Biochemist: The target is a putative PIN family toxin component of a Sutterella toxin-antitoxin system, possibly just one domain of it, and the binder is an 81-residue minibinder.

Target sequence: MISPRLHAAAAELASRTIPGEGFQTPHIVLDTHIVMECFFWKDGKAMPLKAAIESGRIRLAASRDAFLELAGVLSRPQFGLSEEAVEAILRHTAQFSDFASPELLESAAEGISVRCRDPEDQKFLTLAGAAKARALVTRDRLLFKATKKMRRAGIEPASPESLPEILPDLFGG

Starting binder: REEEIKELAKKFSEAVGGPESYNIFLSVLEKGAEKGFNNQQDLVDALKKVDASSLSEKKKKDAKLVIKSMYGTYEIEQELQ

Predicted complex (target, then binder):
Amino acid sequence: MISPRLHAAAAELASRTIPGEGFQTPHIVLDTHIVMECFFWKDGKAMPLKAAIESGRIRLAASRDAFLELAGVLSRPQFGLSEEAVEAILRHTAQFSDFASPELLESAAEGISVRCRDPEDQKFLTLAGAAKARALVTRDRLLFKATKKMRRAGIEPASPESLPEILPDLFGG
Amino acid sequence: REEEIKELAKKFSEAVGGPESYNIFLSVLEKGAEKGFNNQQDLVDALKKVDASSLSEKKKKDAKLVIKSMYGTYEIEQELQ
């Protein structure tokens, strides 16, 4: 449950969408935890990924629902972030993101054959399909257990550490 | 100020569990209050103390996230000022 301010910020950021054929730059999808590793905790293992994103070599594919989840998680009291700080993280992440339209996401959801056991992760699978993303970056063991199933659906699971091995040209310079 | 730091350490310790986590959080909060949560070596040292503790692996993971969040929040709130 997030404040009206953060809900409005996420809606505003997600309102400028691109069509499916606009996802031609190398795009990846980050689950919420990975966004936090890059832009909140600044985890050392995620720093090469953060640098690739901020340099423009890799773009993020995003959706309204993914940003609402990010706002909700960042708003948890244990993090002690002000609404201004949460919004700043949303806007920084959005700077490097291209948003899929609701129509594109609905079409992708109808065509996707893979279902994950964690219902919160399904939005990221749908988004990866919609954006034809080069990878879905996660640490969720259930997703990695389903690697073959995900690959048959055209979705490559990766961790921040494995992604440079999968997409070396995007990290090596 | 000292009472506030102890109260926070107790709150975080209760959220993670295990009495060893209290002293780790207390040390981190004391250093952070003195010089800010922006010294990377202090962060590394705190994470090593968690790894060396008798906490379960789940509690170690949770404790590390609490500590990392203290540093992340401090940095972002400083940038907003």
């Amino acid at each position: 449950m997030i404040s009206p301010r953060l809900h409005a910020a996420a809606a505003e950021l997600a309102s400028r969408t691109i069509p499916g054929e606009g996802f031609q730059t190398p795009h990846i999808v980050l689950d919420t935890h990975i966004v936090m590793e890059c832009f909140f905790w600044k985890d050392g293992k995620a720093m090469p990924l953060k640098a690739a994103i901020e340099s423009g070599r890799i773009r993020l594919a995003a959706s309204r629902d993914a940003f609402l989840e990010l706002a909700g998680v960042l708003s948890r009291p244990q993090f002690g972030l002000s609404e201004e700080a949460v919004e700043a993280i949303l806007r920084h992440t959005a700077q490097f993101s291209d948003f899929a339209s609701p129509e594109l996401l609905e079409s992708a959801a109808e065509g996707i054959s893979v279902r994950c056991r964690d219902p919160e992760d399904q939005k990221f699978l749908t988004l990866a399909g919609a954006a034809k993303a080069r990878a879905l970056v996660t640490r969720d063991r259930l997703l990695f257990k389903a690697t073959k199933k995900m690959r048959r659906a055209g979705i490559e699971p990766a961790s921040p550490e494995s992604l440079p091995e999968i997409l070396p040209d995007l990290f090596g310079g | 100020r000292e009472e506030e730091i102890k109260e926070l350490a107790k709150k975080f310790s209760e959220a993670v569990g295990g009495p060893e986590s209290y002293n780790i959080f207390l040390s981190v909060l004391e250093k952070g209050a003195e010089k800010g949560f922006n010294n990377q070596q202090d962060l590394v040292d705190a994470l090593k103390k968690v790894d060396a503790s008798s906490l379960s692996e789940k509690k170690k993971k949770d404790a590390k996230l609490v500590i990392k969040s203290m540093y992340g929040t401090y940095e972002i709130e400083q940038e907003l000022q």

Where is the site?

Structural biologist: It includes the target's helical residues H33, F40, W41, P77 to F79, E84, A85, A88 and I89, plus loop residues K42, D43 and G80 to S82. All structures and binding effects here are computed estimates, not measurements.

Biochemist: Each design mutates the binder and is compared with the best so far, the parent. What is the predicted consequence of L to I at position 80?

Structural biologist: Enhanced binding, so this becomes the parent. Both side chains rest against the target's E84 and A85 from the binder's fourth helix. Isoleucine branches closer to the backbone and may fit better, though the contacts show no difference.

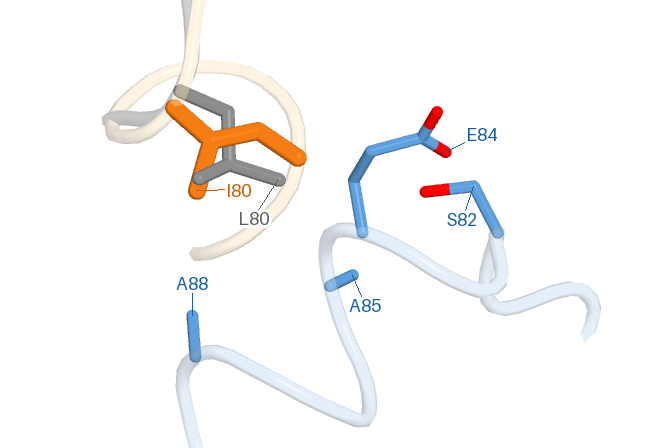
L to I at position 80 near target S82, E84, A85 and A88, with the old side chain gray, the new one orange and the target blue. Each close-up shows one of several predicted models, with close polar atoms joined by dashes; the text goes by what most predictions agree on, which may be fewer bonds.

Biochemist: Your verdict on P to E at position 19 with G to S at position 72: help, hindrance or neither?

Structural biologist: A predicted help, and both carry forward. Position 19, in the second helix, makes no lasting target contact either way. In the fourth helix, G72 only grazes target F40, whereas serine packs against it and hydrogen bonds to its backbone, although binder K68 loses its packing on target W41. The new bond is a plausible cause, but neither mutation is tested alone.

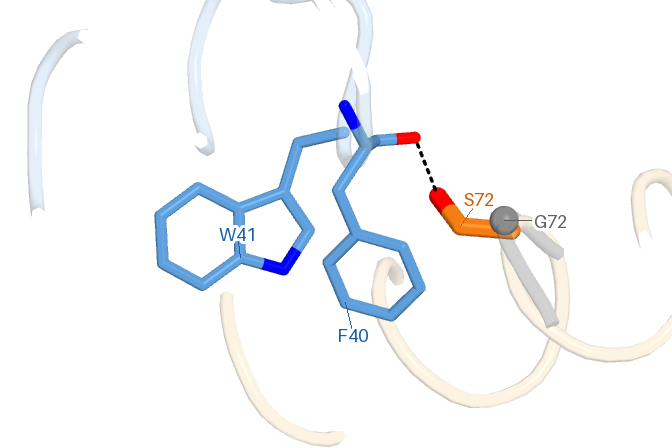
G to S at position 72, with target F40 and W41.

Biochemist: Does L to A at position 65 make the binder less effective?

Structural biologist: Yes, far less, by prediction. L65, in the fourth helix, lies against target W41, which alanine scarcely reaches. That large aromatic ring probably needs a sizeable hydrophobic partner.

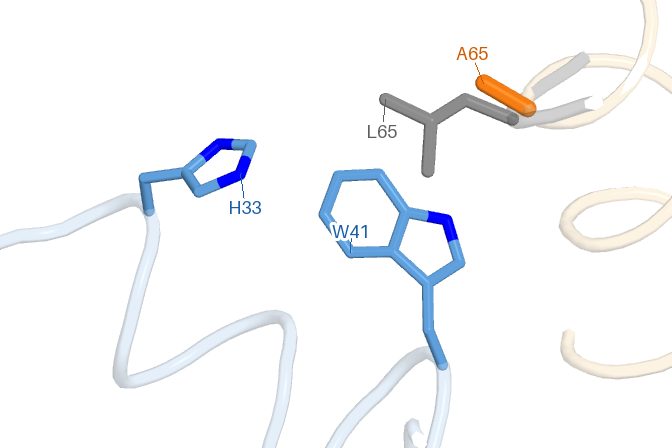
L to A at position 65, with target H33 and W41.

Biochemist: Classify L to F at position 65 with I to L at position 80: enhancing, neutral or detrimental?

Structural biologist: Strongly detrimental to predicted affinity. Phenylalanine keeps target W41 and adds H33, while leucine still meets E84 and A85. The contacts don't explain the drop, though restoring L80 undoes an earlier gain.

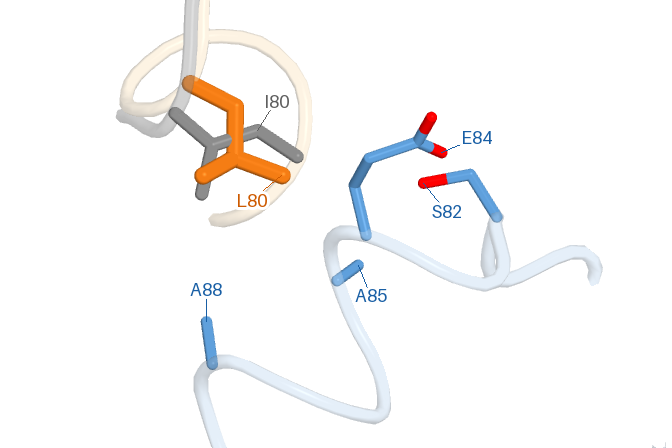
I to L at position 80, with target S82, E84, A85 and A88.

Biochemist: What is the expected outcome of L to F at position 65 alone?

Structural biologist: Likely impaired relative to the parent, though less than the pair, which again favors I80. The ring reaches target H33 as well as W41, but a rigid aromatic may fit there less comfortably than leucine. Touching more of the target need not help.

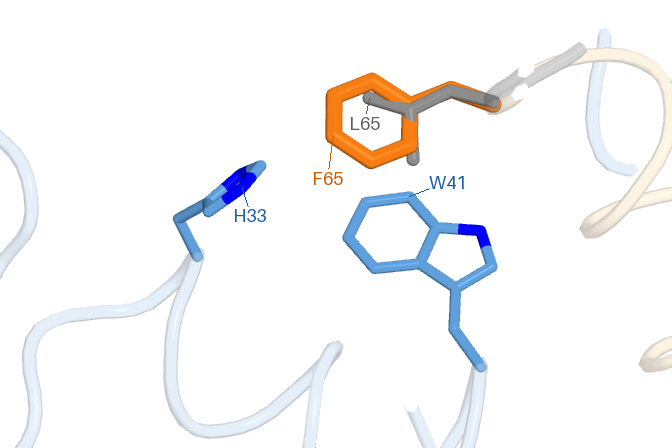
L to F at position 65, with target H33 and W41.

Biochemist: Summarise the effect of E to V at position 77 with E to M at position 79.

Structural biologist: Greatly reduced predicted binding, with no reliable placement on the target. In the parent's fourth helix, E77 hydrogen bonds to both the side chain and backbone of target S82, and E79 brushes target K42. Valine's side chain cannot make such bonds, but either mutation could be responsible.

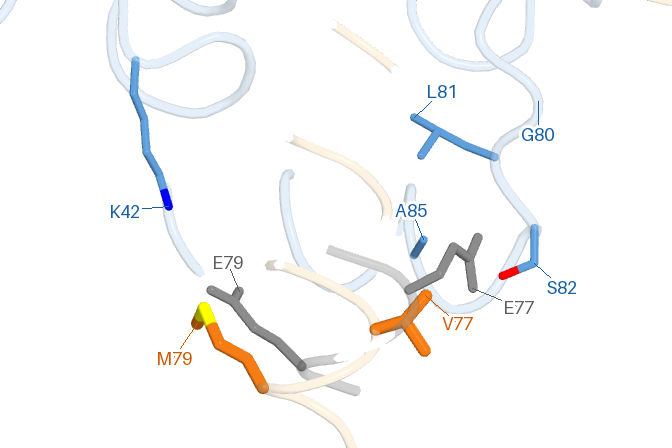
E to V at position 77 and E to M at position 79, with target K42, G80, L81, S82 and A85.

Biochemist: Do L to G at position 65 and E to S at position 75 help or hinder?

Structural biologist: They are predicted to hinder severely. Glycine loses target W41, and serine loses the salt bridge from E75, also in the fourth helix, to target K42. Binder E79 picks up that lysine, evidently without compensating. Glycine can also loosen a helix, but I can't apportion the damage.

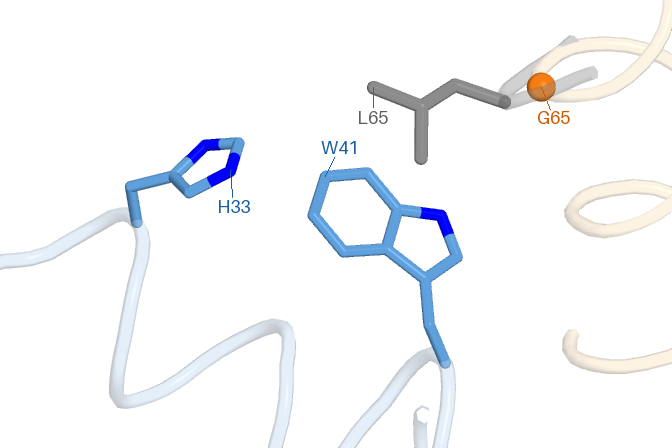
L to G at position 65, with target H33 and W41.

Biochemist: Is the binder less effective with E to F at position 79?

Structural biologist: Yes, the prediction is much poorer. The glutamate only skims target K42, and phenylalanine finds no stable partner. So small a change in contact doesn't account for it; perhaps negative charge near that lysine matters, or an exposed ring is costly.

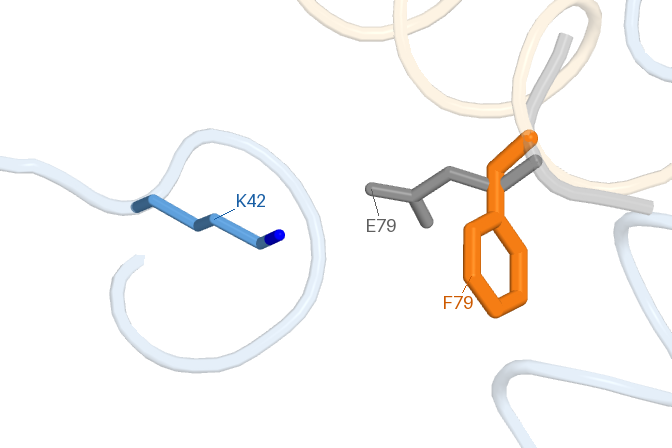
E to F at position 79, with target K42.

Biochemist: How would you classify L to N at position 65?

Structural biologist: Highly detrimental, as modelled. Asparagine still touches target W41, but the binder shifts position. It is roughly leucine's size yet polar, so this spot seems to need hydrophobic character as well as the right shape.

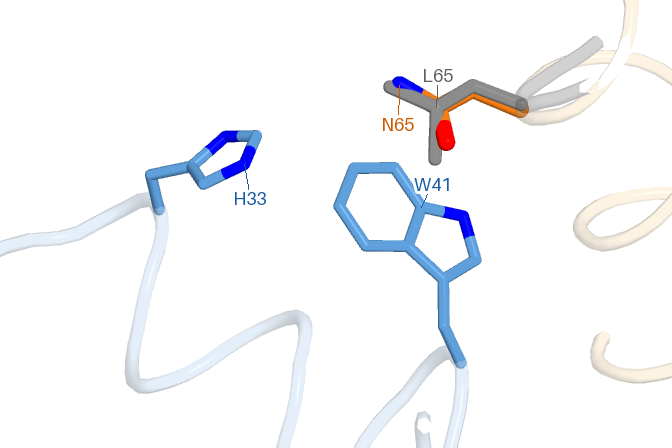
L to N at position 65, with target H33 and W41.

Biochemist: What do you expect from F to Q at position 12?

Structural biologist: Likely improved binding, making this the new parent. F12, in the first helix, packs against target Q78; glutamine does too, and its amide adds a hydrogen bond to that residue's backbone, which may explain the gain. Binder K11 now meets target P77, A15 meets Q78, and L65 gains a backbone hydrogen bond with W41. Meanwhile, binder K68 loses its salt bridge to D43, and S69 its hydrogen bond to W41.

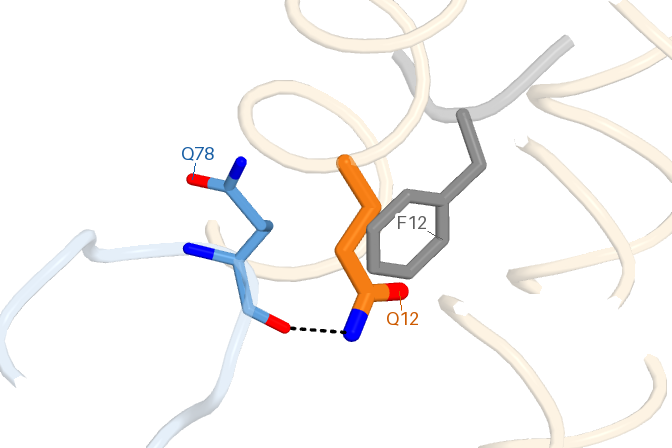
F to Q at position 12, with target Q78.

Biochemist: What follows from Q to M at position 12 with I to L at position 80?

Structural biologist: Reduced predicted binding. Methionine stays against target Q78 but gives up the backbone bond, and leucine keeps E84 and A85. Binder S69 regains its bond to target W41. Either mutation could contribute.

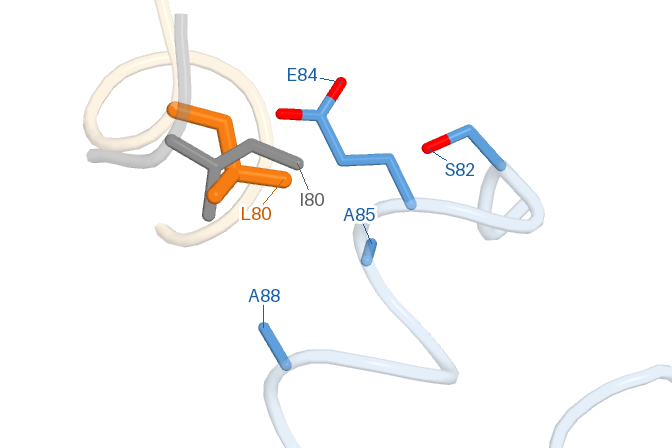
I to L at position 80, with target S82, E84, A85 and A88.

Biochemist: And your verdict on K to Y at position 68 with S to Y at position 69?

Structural biologist: A major predicted hindrance, leaving no trustworthy binding arrangement. Both sit in the fourth helix, where K68 lightly touches target W41 and D43, and S69 nestles against target F40 and F79. A tyrosine may be too large for the serine's space, though the pair doesn't isolate that.

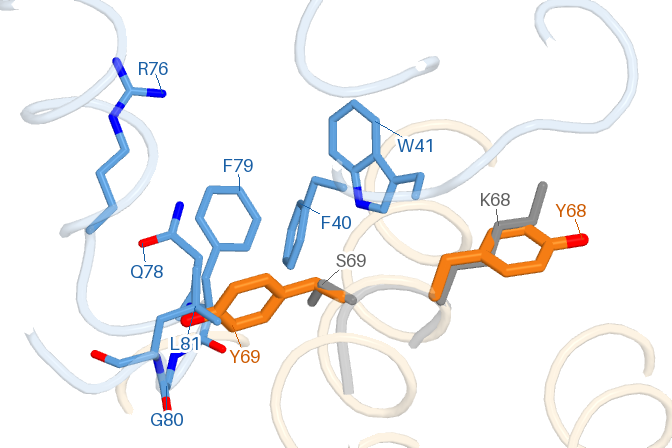
K to Y at position 68 and S to Y at position 69, overlaid on the parent's pose, with target F40, W41, R76, Q78, F79, G80 and L81.

Biochemist: Does S to K at position 72 weaken the binder?

Structural biologist: Yes, greatly, in the prediction, and its placement becomes uncertain. Serine sits close against target F40 and bonds to its backbone. Lysine is probably too long for that gap and brings positive charge near target K42.

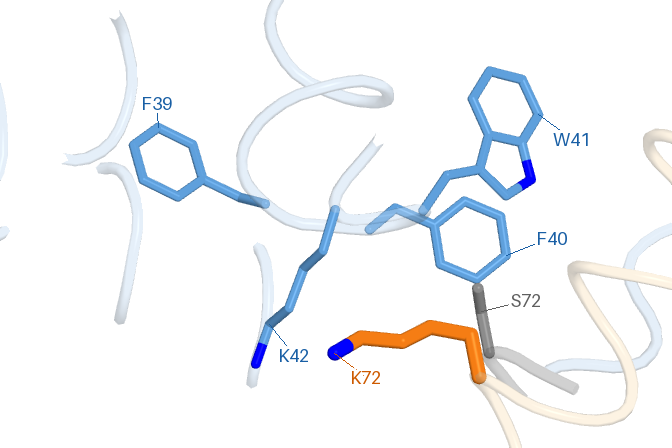
S to K at position 72, with target F39, F40, W41 and K42.

Biochemist: Is A to T at position 15 with T to V at position 73 enhancing, neutral or detrimental?

Structural biologist: Very detrimental to expected affinity. Position 15, in the first helix, keeps touching target Q78. In the fourth, valine retains L81 and adds F40, but lacks the threonine hydroxyl, and the bond to target F79's backbone disappears. Binder E77 also loses its bond to S82's backbone, while V66 gains Q78 and S69 bonds to W41. I suspect the lost bonds, without clearing T15.

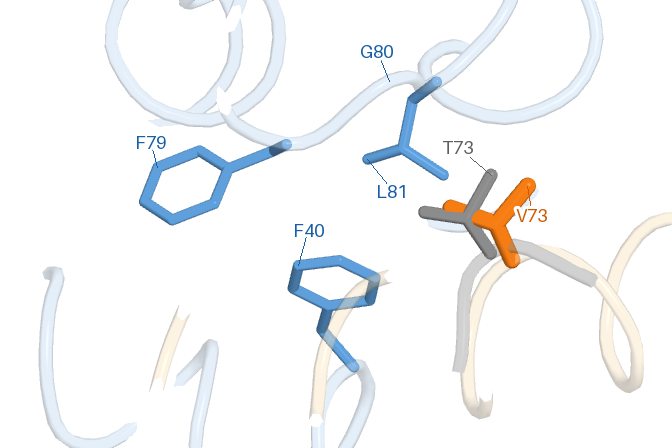
T to V at position 73, with target F40, F79, G80 and L81.

Biochemist: Give me the expected result of I to M at position 76.

Structural biologist: Likely impaired relative to the parent. From the fourth helix, isoleucine contacts target F40, A85 and I89. Methionine trades F40 for L81, and binder S69 bonds to W41 again. A compact, branched side chain may fill this hydrophobic patch better than a flexible one.

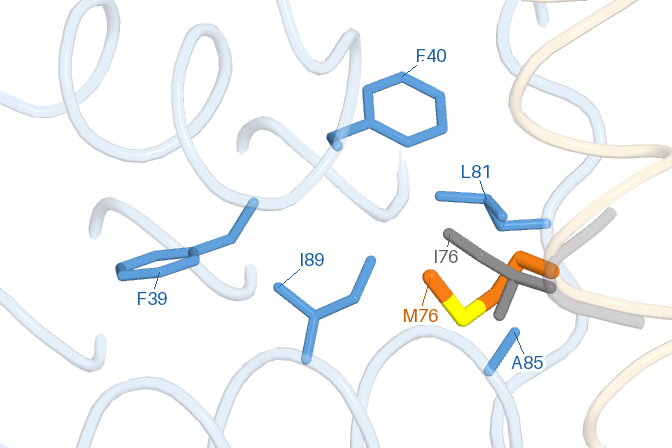
I to M at position 76, with target F39, F40, L81, A85 and I89.

Biochemist: What is the consequence of Q to G at position 12 with T to Y at position 73?

Structural biologist: Sharply reduced predicted binding. Glycine all but leaves target Q78. Tyrosine spreads over G80, L81 and A85 and bonds to S82's backbone, but the bond to F79 goes, as does binder E77's to that S82 backbone. Binder V66 and S69 again pick up Q78 and W41. Losing several backbone anchors probably outweighs the additions, though the mutations can't be separated.

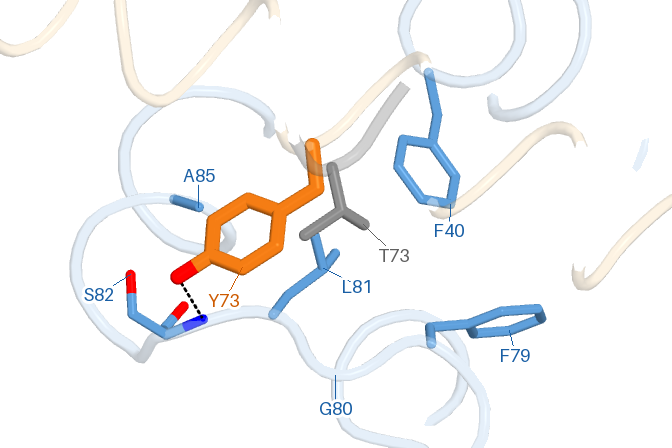
T to Y at position 73, with target F40, F79, G80, L81, S82 and A85.

Biochemist: Would A to L at position 15 help, hinder or do neither?

Structural biologist: Hinder, by prediction. Leucine still contacts target Q78, but binder K11 loses P77 and L65 loses its backbone bond with W41, while S69's bond to W41 returns. The extra bulk may nudge the first helix away.

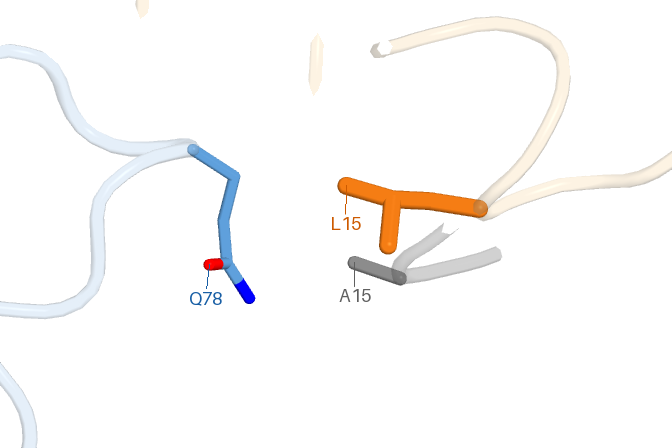
A to L at position 15, with target Q78.

Biochemist: Does Q to M at position 12, alone, make the binder less effective?

Structural biologist: Yes, as computed. Methionine packs against target Q78 without the backbone bond, and binder K11, L65 and S69 change just as with L15. Since phenylalanine also does worse than glutamine, the amide appears to matter.

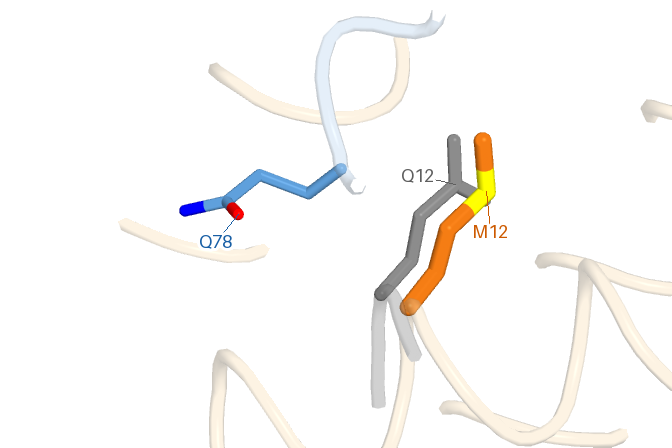
Q to M at position 12, with target Q78.

Biochemist: Which design is best overall?

Structural biologist: The one combining F to Q at position 12, P to E at position 19, G to S at position 72 and L to I at position 80. It is predicted to bind far better than the start, with a confidently modelled interface.

Final binder: REEEIKELAKKQSEAVGGEESYNIFLSVLEKGAEKGFNNQQDLVDALKKVDASSLSEKKKKDAKLVIKSMYSTYEIEQEIQ

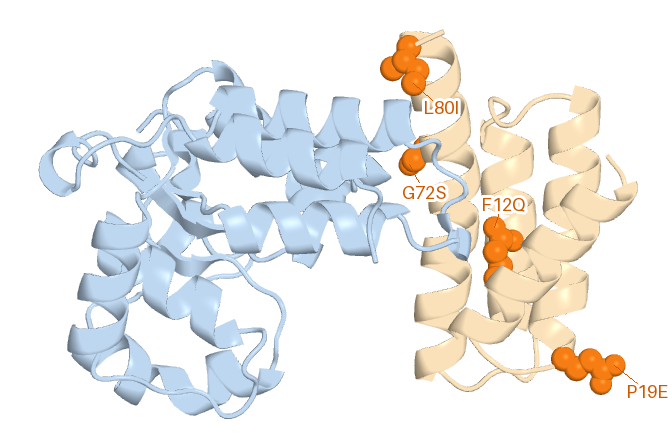
The whole final complex, with the target pale blue, the binder pale orange and side chains that differ from the start as orange spheres.

Biochemist: So what does this target want from a binder?

Structural biologist: The predictions favor a helix presenting well-fitted aliphatic side chains: L65 against target W41, I76 against F40, A85 and I89, and I80 against E84 and A85. They also favor polar groups that reach the target's backbone: Q12 to Q78, S72 to F40, T73 to F79 and E77 to S82, although the last three are never isolated from other changes in sequence or size. Binder E75 and E79 are best kept acidic near target K42, and positions 15, 69 and 72 small, with the evidence for 69 and 75 coming only from paired mutations. Avoid tiny, polar or aromatic replacements for L65, methionine at 12 or 76, and extra bulk where the binder already sits close.